Changes to a minibinder against an ASCH domain-containing protein

The binder covered a patch of an alphaproteobacterial ASCH domain-containing protein made up of an exposed strand, a neighbouring cluster of hydrophobic side chains and the loops around them.

Target sequence: MAIDIQKFLEIFLDERGLHRTHEKVLYVQFILSSDEADYSFKNVFSGKRSAMFRIKQWFTSQDMSIPEIGYIIVLTDYFGQAHAVVEITDIKTVTYKNFTQEMALAAGVEGGDLDVWRATRQAAIMADCEAMKIVFHEDIEIMAMWFDLLYPQ

Starting binder, 67 residues: VFFDEKEIDVLNALRKKIRKKLKKRGIKDMRDASPKTIEEVVQEILKSEPKKRRKKFEKVYEKLLQQ

Backbone model:
């Protein structure tokens, strides 16, 4: 699997003239545990999950480039095994309080239920805030990154 | 958590060393190791690395735990 994904990635990047630059490829450890990762990858494969989200300030806190449209993301499990390659197709910034049903649907939440989304994501957002030594507040900016599945086809 | 390509190369090098240490302990799959065992192995690896590489390993390991 890892060899197949690496071969796909090399061919794909060459076809786009990217020449494997670090600024255009990121690796995302998609989830906290192997069980949660399996569920999330199934949603990515089916198209139920078509976006990912992170506090915008987190990228600055990690001294990382902020993702842009066209970035290629390799989705890995906790142990580093690659399962998917996606491409960022749209990016929007929204505050926590203004998170939309459309975004919750893209996150893979059944029916776009905002109460469910907030109940499941608030702890992770608060953990990020704690790590960055900032106080959680409802105006905190979330970066929403939509993507298309490139591999597996 | 997001890793760029340079960070993932360091993390994969660390993971390779972790797997080697676990194999010597009779644990063939990293999934079967407890978090405490992984931490012990990581500390062993860090102690054996030159300062420059140790700092790189420490950074990616701490980032991995932020999830």
């Amino acid at each position: 699997m890892a060899i197949d994904i690496q071969k796909f990635l090399e061919i794909f990047l060459d076809e786009r003239g990217l020449h494997r630059t670090h600024e255009k490829v990121l690796y995302v450890q998609f989830i906290l545990s192997s069980d949660e990762a399996d569920y999330s990858f199934k949603n990515v494969f089916s198209g139920k999950r078509s976006a990912m989200f992170r506090i915008k300030q987190w990228f600055t806190s990690q001294d990382m480039s902020i993702p842009e449209i066209g970035y290629i993301i390799v989705l890995t499990d906790y142990f580093g095994q690659a399962h998917a390659v996606v491409e960022i197709t749209d990016i929007k910034t929204v505050t926590y309080k203004n998170f939309t049903q459309e975004m919750a649907l893209a996150a893979g939440v059944e029916g776009g239920d905002l109460d469910v989304w907030r109940a499941t994501r608030q702890a992770a957002i608060m953990a990020d805030c704690e790590a960055m030594k900032i106080v959680f507040h409802e105006d905190i900016e979330i970066m929403a990154m939509w993507f298309d599945l490139l591999y597996p086809q | 958590v997001f890793f760029d390509e340079k960070e993932i190369d360091v993390l994969n090098a660390l993971r390779k060393k972790i797997r080697k240490k676990l194999k010597k302990r009779g644990i063939k799959d990293m999934r079967d190791a407890s978090p405490k065992t992984i931490e012990e192995v990581v500390q062993e690896i860090l102690k054996s690395e030159p300062k420059k590489r140790r700092k790189k390993f420490e950074k990616v390991y701490e980032k991995l735990l932020q999830q």

At the start, the binder's short opening strand paired with target Tyr27 and Gln29, and binder Phe2 lay among target residues including Leu26, Val28, Trp58 and Phe59. The binder's first helix ran from target His22 to the loop around target Phe79. All structures and binding effects described here were computed, and none was measured. Each design was made from the best one so far, called the current lead, and compared with it.

1. For predicted binding to the target, E5A was beneficial. Glu5, early in the binder's first helix, had hydrogen-bonded to target His22, whereas Ala5 rested against target Arg20 and Thr21. Binder Asp9 gained a salt bridge to Arg20, perhaps because the competing glutamate was gone, while binder Arg31 lost a hydrogen bond to target Gln81. The change was kept.

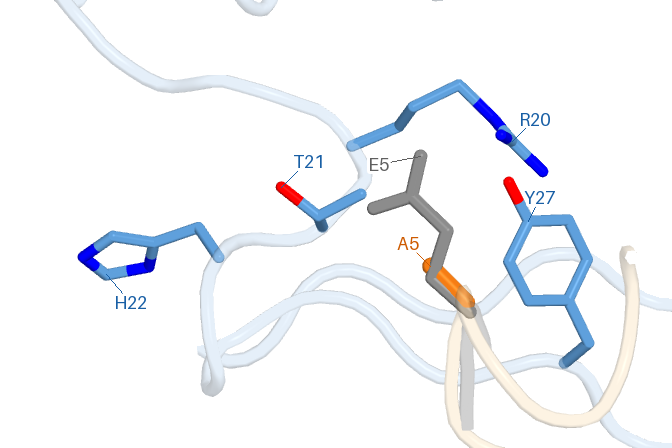
E5A, with the old side chain in gray, the new one in orange, and target Arg20, Thr21, His22 and Tyr27 in blue. Each close-up shows one of several predicted models, with close polar atoms joined by dashes; only those that persist from model to model count as bonds in the text.

2. When introduced into the current lead, I8Y improved modelled binding. Ile8, on the first helix, had touched target Tyr27. The tyrosine preserved that contact, reached target Thr76 and hydrogen-bonded to the backbone of target Gly80, suggesting that a long ring with a polar tip suited the gap between strand and loop. The change was carried forward.

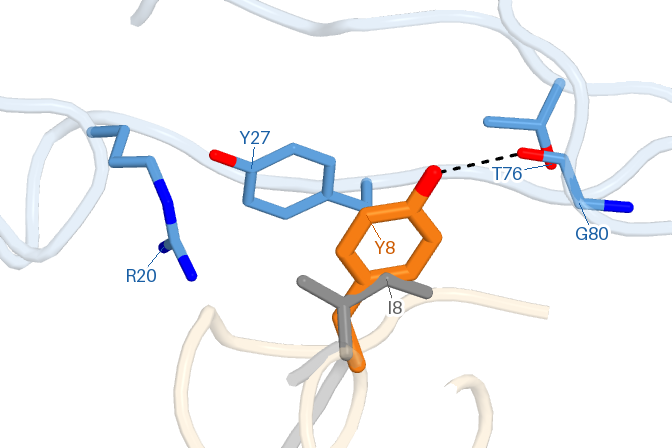
I8Y beside target Arg20, Tyr27, Thr76 and Gly80.

3. The Y8Q design showed reduced predicted binding. Glutamine stayed against target Tyr27 and found a hydrogen bond to target Gln29, but gave up target Thr76 and Gly80. The salt bridge from binder Asp9 to target Arg20 also disappeared, and new bonds to target Gln6 apparently did not compensate. Tyr8 stayed.

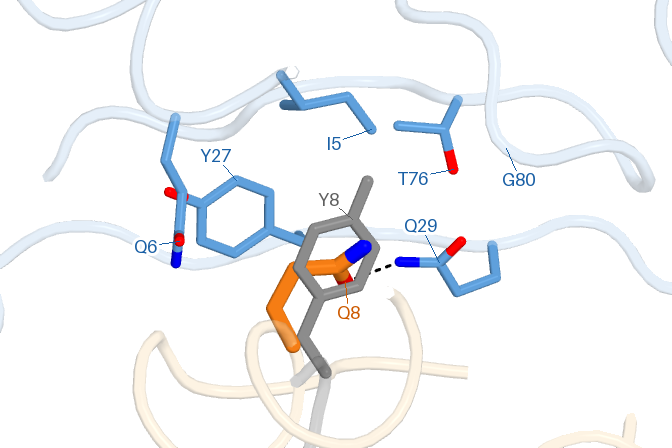
Y8Q with target Gln6, Tyr27, Gln29, Thr76 and Gly80.

4. With A5N and M30V together, binding was expected to fall far below that of the current lead. Binder Asn5 still touched target Thr21, and Val30, in a binder loop, still touched target Phe79. Binder Arg19 lost its hydrogen bond to the Phe79 backbone, but this hardly explained so large a drop. Neither change could be blamed alone, and both were discarded.

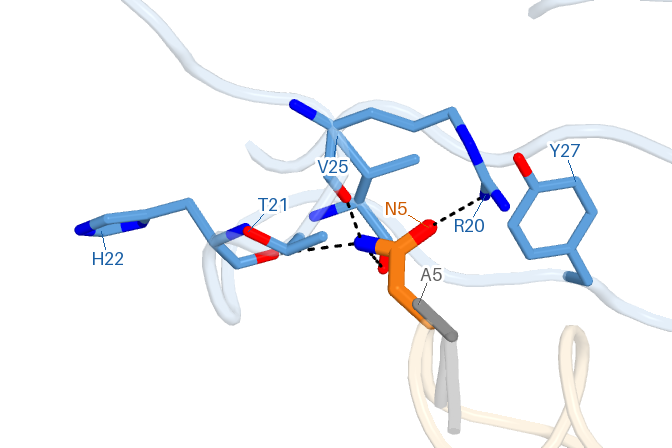
A5N near target Arg20, Thr21, His22, Val25 and Tyr27.

5. Modelling placed the design with R15Y and R31I below the current lead. On the first helix, Tyr15 retained the arginine's hydrogen bonds to target Gln29 and the Tyr78 backbone, but not the one to the Phe79 backbone. Binder loop residue Ile31 stayed on target Phe79 and added target Ser34. The lost bond may have mattered, though the two changes were not separated. Neither was kept.

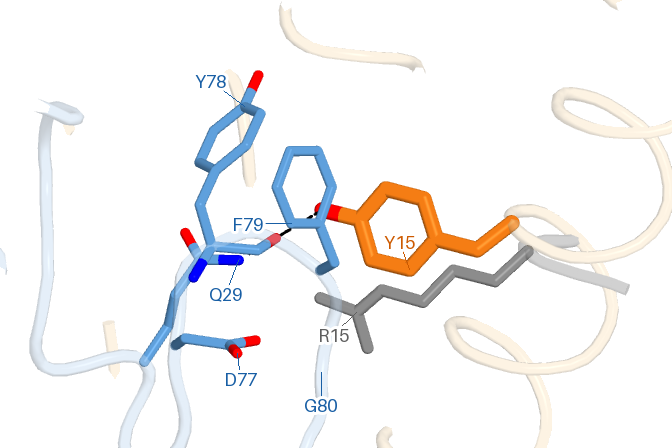
R15Y beside target Gln29, Tyr78, Phe79 and Gly80.

6. For computed binding, Y8L was very harmful. Leucine contacted target Gln6 and Tyr27 but no longer reached target Thr76 or Gly80, and binder Asp9 again lost its salt bridge. Hydrophobicity alone seemed a poor substitute for the tyrosine's reach and hydroxyl, so Tyr8 remained.

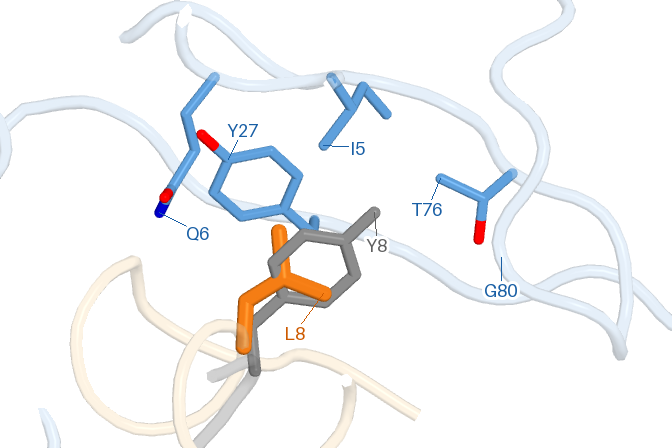
Y8L among target Gln6, Tyr27, Thr76 and Gly80.

7. Introduced into the current lead, D4Y improved predicted binding. Asp4, between the binder's strand and first helix, had only grazed the target. Tyr4 lay against target Glu23, Leu26 and Met64 and hydrogen-bonded to the backbone of target Ser65, plausibly extending the hydrophobic contact around binder Phe2. This design became the current lead.

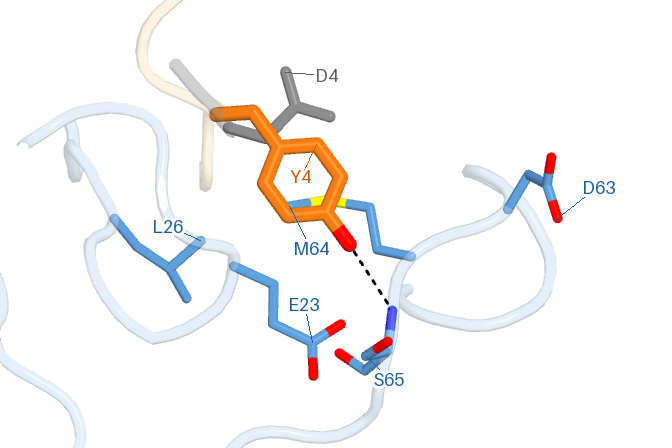
D4Y with target Glu23, Leu26, Met64 and Ser65.

8. The design combining V1Y and K63D showed greatly reduced predicted binding. Binder Val1 had paired with the backbone of target Gln29 and touched target Trp58, while Lys63, on the third helix, had leaned on target Trp58 and Gln62. The new binder could not be placed reliably. Crowding by the tyrosine or the reversed charge could have been responsible, and both changes were dropped.

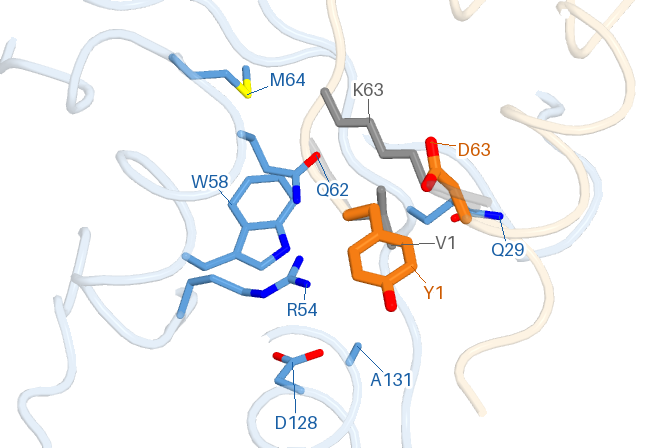
V1Y and K63D near target Gln29, Arg54, Trp58 and Gln62.

9. With A5S, binding was expected to decrease sharply. Binder Ala5 had nestled against target Arg20, Thr21 and Tyr27, whereas serine hydrogen-bonded to the backbone of target Val25. Binder Arg15 and Gln66 also lost hydrogen bonds. Since serine is also small, the site probably favored alanine for its nonpolar character as well as its size. Ala5 was retained.

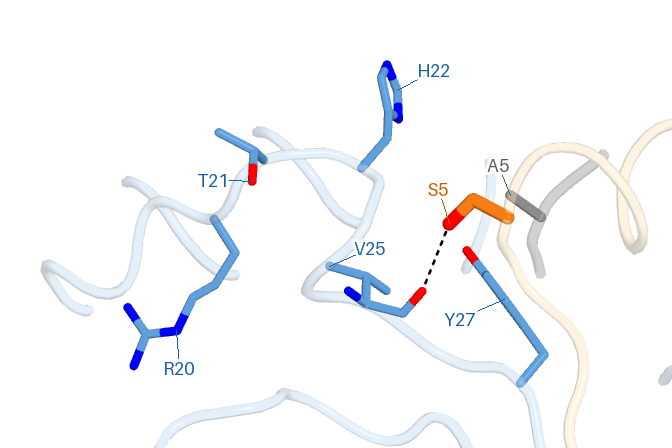
A5S beside target Arg20, Thr21, Val25 and Tyr27.

10. The calculations put V41A about level with the current lead. Neither valine nor alanine at this second-helix position made lasting contact with the target, consistent with the lack of effect. The change was not adopted.

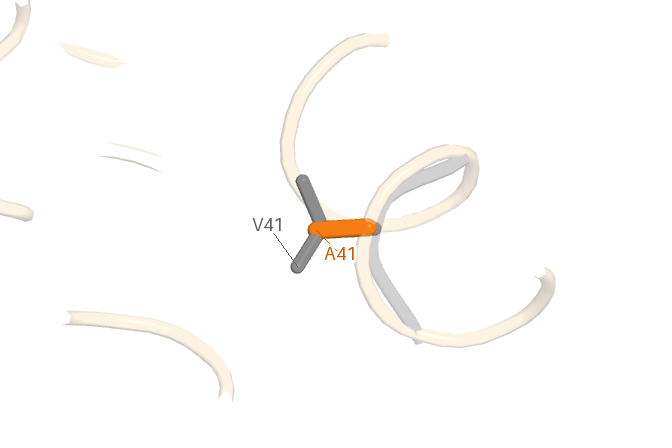
V41A, with no target residue close enough to be drawn.

11. For predicted binding, K52E was essentially inconsequential. It reversed a charge on the third helix, but neither side chain steadily engaged the target. The current lead kept Lys52.

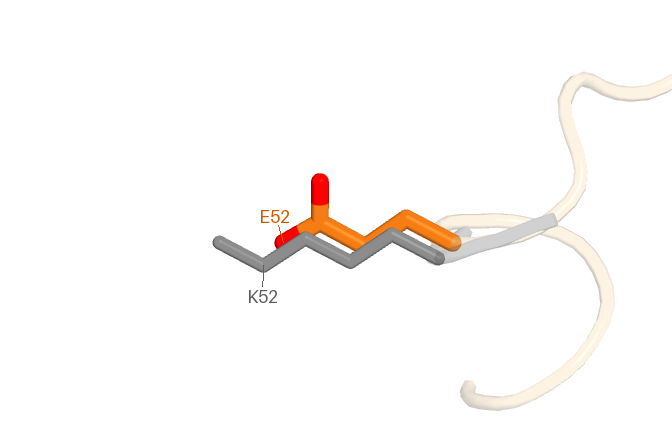
K52E, with no target residue near enough to show.

12. When introduced into the binder's strand, F3W severely impaired modelled binding. Tryptophan preserved the backbone pairing with target Tyr27 and added packing against that residue. However, binder Arg15 lost its hydrogen bond to target Phe79 and its contact with target Gly80, so the larger ring may have shifted the first helix. Phe3 stayed.

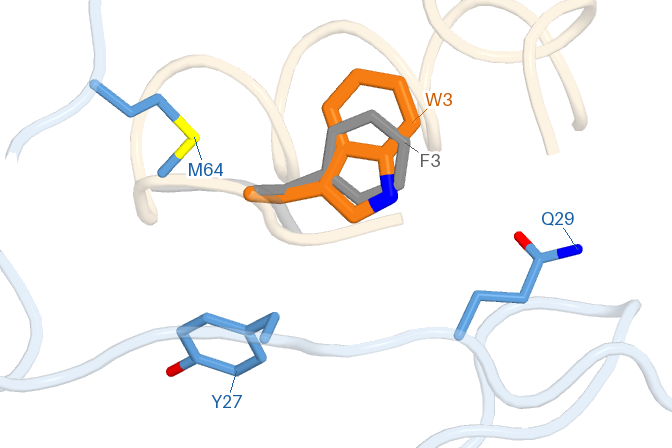
F3W with target Tyr27, Gln29 and Met64.

13. The D9N design showed much weaker predicted binding. Asp9, on the first helix, had formed a salt bridge with target Arg20, and with asparagine no dependable binding arrangement emerged. The two side chains are similar in size, which pointed to the missing charge. The change was rejected.

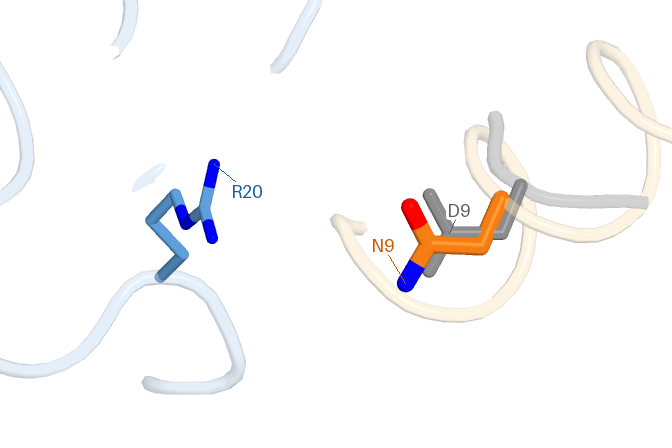
D9N beside target Arg20.

14. With F3Q, binding was expected to drop steeply relative to the current lead. Binder Phe3 had paired with target Tyr27 through its backbone, and the glutamine version had no trustworthy placement. That contact did not explain the loss, although the ring may have helped hold the binder's strand in shape. Phe3 was again retained.

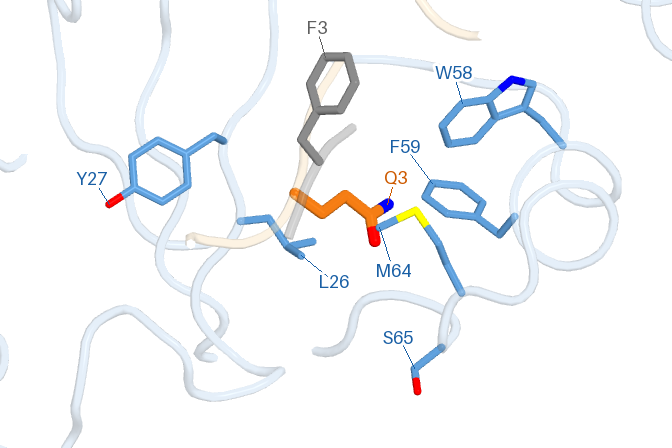
F3Q laid onto the earlier design's pose, with target Leu26, Tyr27, Trp58, Phe59, Met64 and Ser65.

15. Modelling placed E39D with Q67G above the current lead. Position 39, on the second helix, had no persistent target contact before or after. At the binder's end, Gln67 had contacted target Gln29 and Leu32, whereas Gly67 hydrogen-bonded through its backbone to target Arg54. Target Gln29 gained contacts with binder Val1 and Leu64 but lost its bond to binder Arg15. A more flexible tail may have helped, but neither change was tested alone. Both were carried forward.

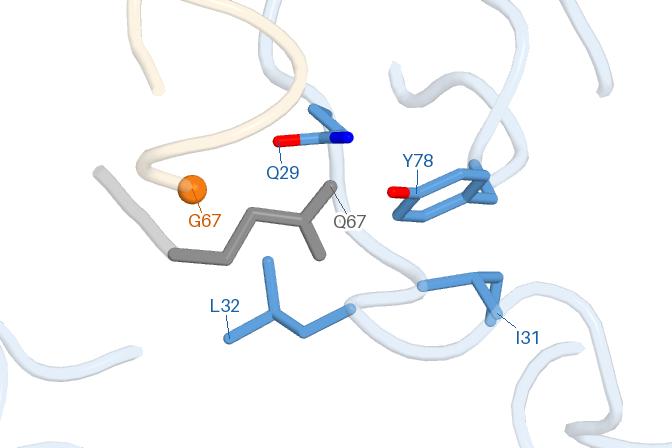
Q67G near target Gln29, Ile31, Leu32 and Tyr78.

16. For predicted binding, F2E was highly damaging. Phe2, on the binder's strand, had sat among target Leu26, Val28, Trp58, Phe59 and Met64. The glutamate design yielded no reliable complex, probably because a carboxylate is costly to bury among hydrophobic groups. It was set aside.

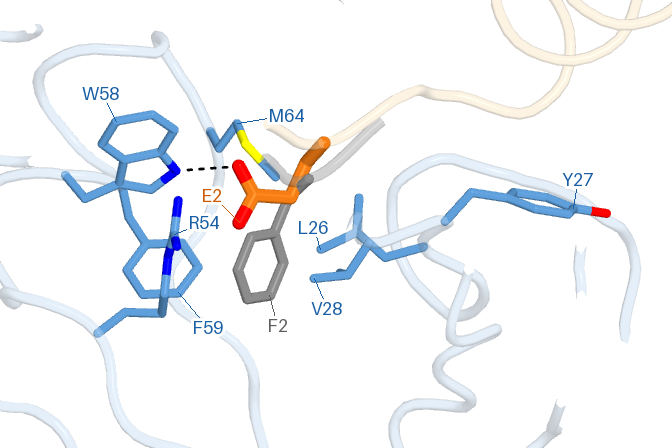
F2E among target Leu26, Val28, Trp58, Phe59 and Met64.

17. Introduced into the first helix, Y8E greatly impaired computed binding. The tyrosine had spanned target Tyr27, Thr76 and Gly80, and with glutamate the binder's position became uncertain. As with glutamine and leucine, losing the ring and its reach was a likely cause, perhaps compounded here by charge. Tyr8 was kept.

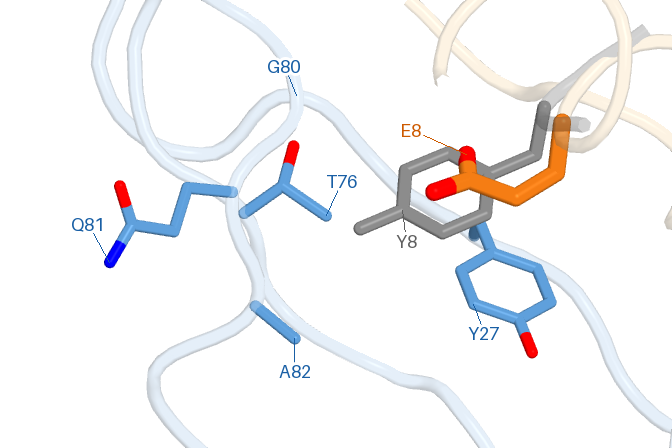
Y8E with target Tyr27, Thr76, Gly80, Gln81 and Ala82.

18. The K63N design showed roughly unchanged predicted binding and was not adopted. Lys63, on the third helix, by now only brushed target Gln62, and asparagine made similarly faint contact with target Gln29. The lysine seemed dispensable here, though this did not establish whether aspartate had been tolerated in design 8.

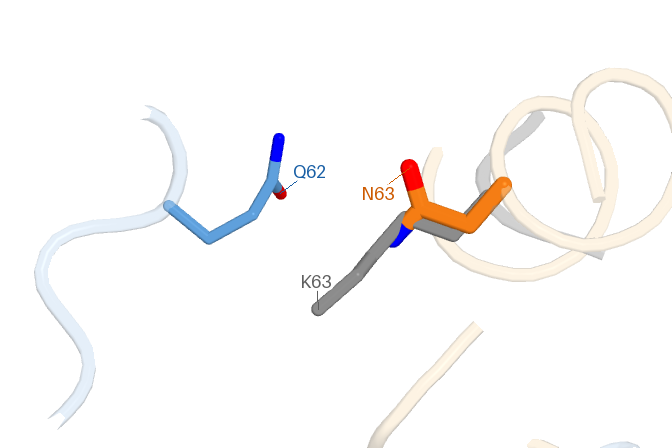
K63N beside target Gln62.

19. With D9K, binding was expected to fall far short of the current lead. Lysine lost the salt bridge to target Arg20 and found no steady partner, while binder Ala5 came away from target Arg20 and Thr21. Together with D9N, this suggested that the position needed a negative charge. The change was discarded.

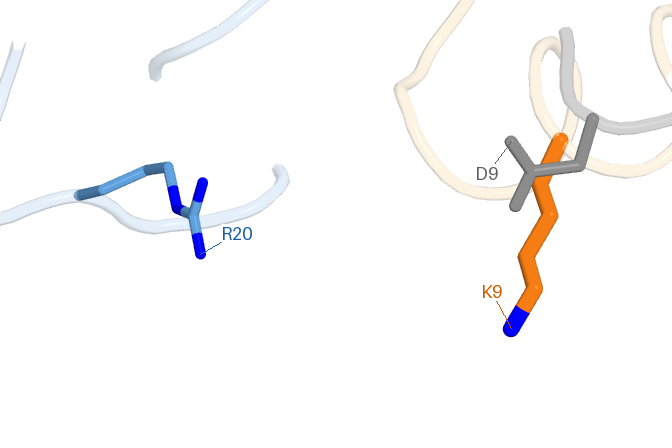
D9K beside target Arg20.

The best design overall was design 15, carrying D4Y, E5A, I8Y, E39D and Q67G. Its predicted binding was far better than that of the starting binder, and its interface was modelled with confidence.

Final sequence: VFFYAKEYDVLNALRKKIRKKLKKRGIKDMRDASPKTIDEVVQEILKSEPKKRRKKFEKVYEKLLQG

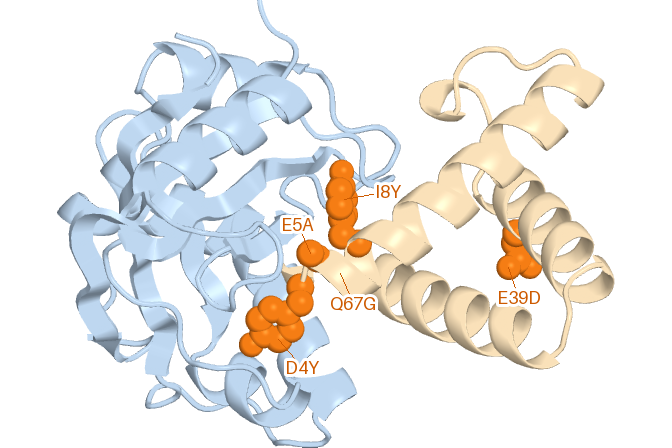
The whole final complex, with the target in pale blue, the binder in pale orange and the side chains that differ from the start as orange spheres.

The predictions favored a binder strand paired with target Tyr27 and Gln29, with binder Phe2 in the hydrophobic cluster and phenylalanine at position 3. They favored tyrosines at binder positions 4 and 8, each combining packing with a hydrogen bond to the target backbone, along with a small nonpolar residue at 5 and an acidic one at 9 facing target Arg20. Binder Arg15, Met30 and Ile38 covered target Phe79, though none was varied alone, and Gly67 was favored only as tested alongside Asp39. The single changes at binder positions 41, 52 and 63 offered little. The predictions argued against glutamate at 2, tryptophan or glutamine at 3, polar side chains at 5, shorter nonaromatic residues at 8, and removing or reversing the charge at 9.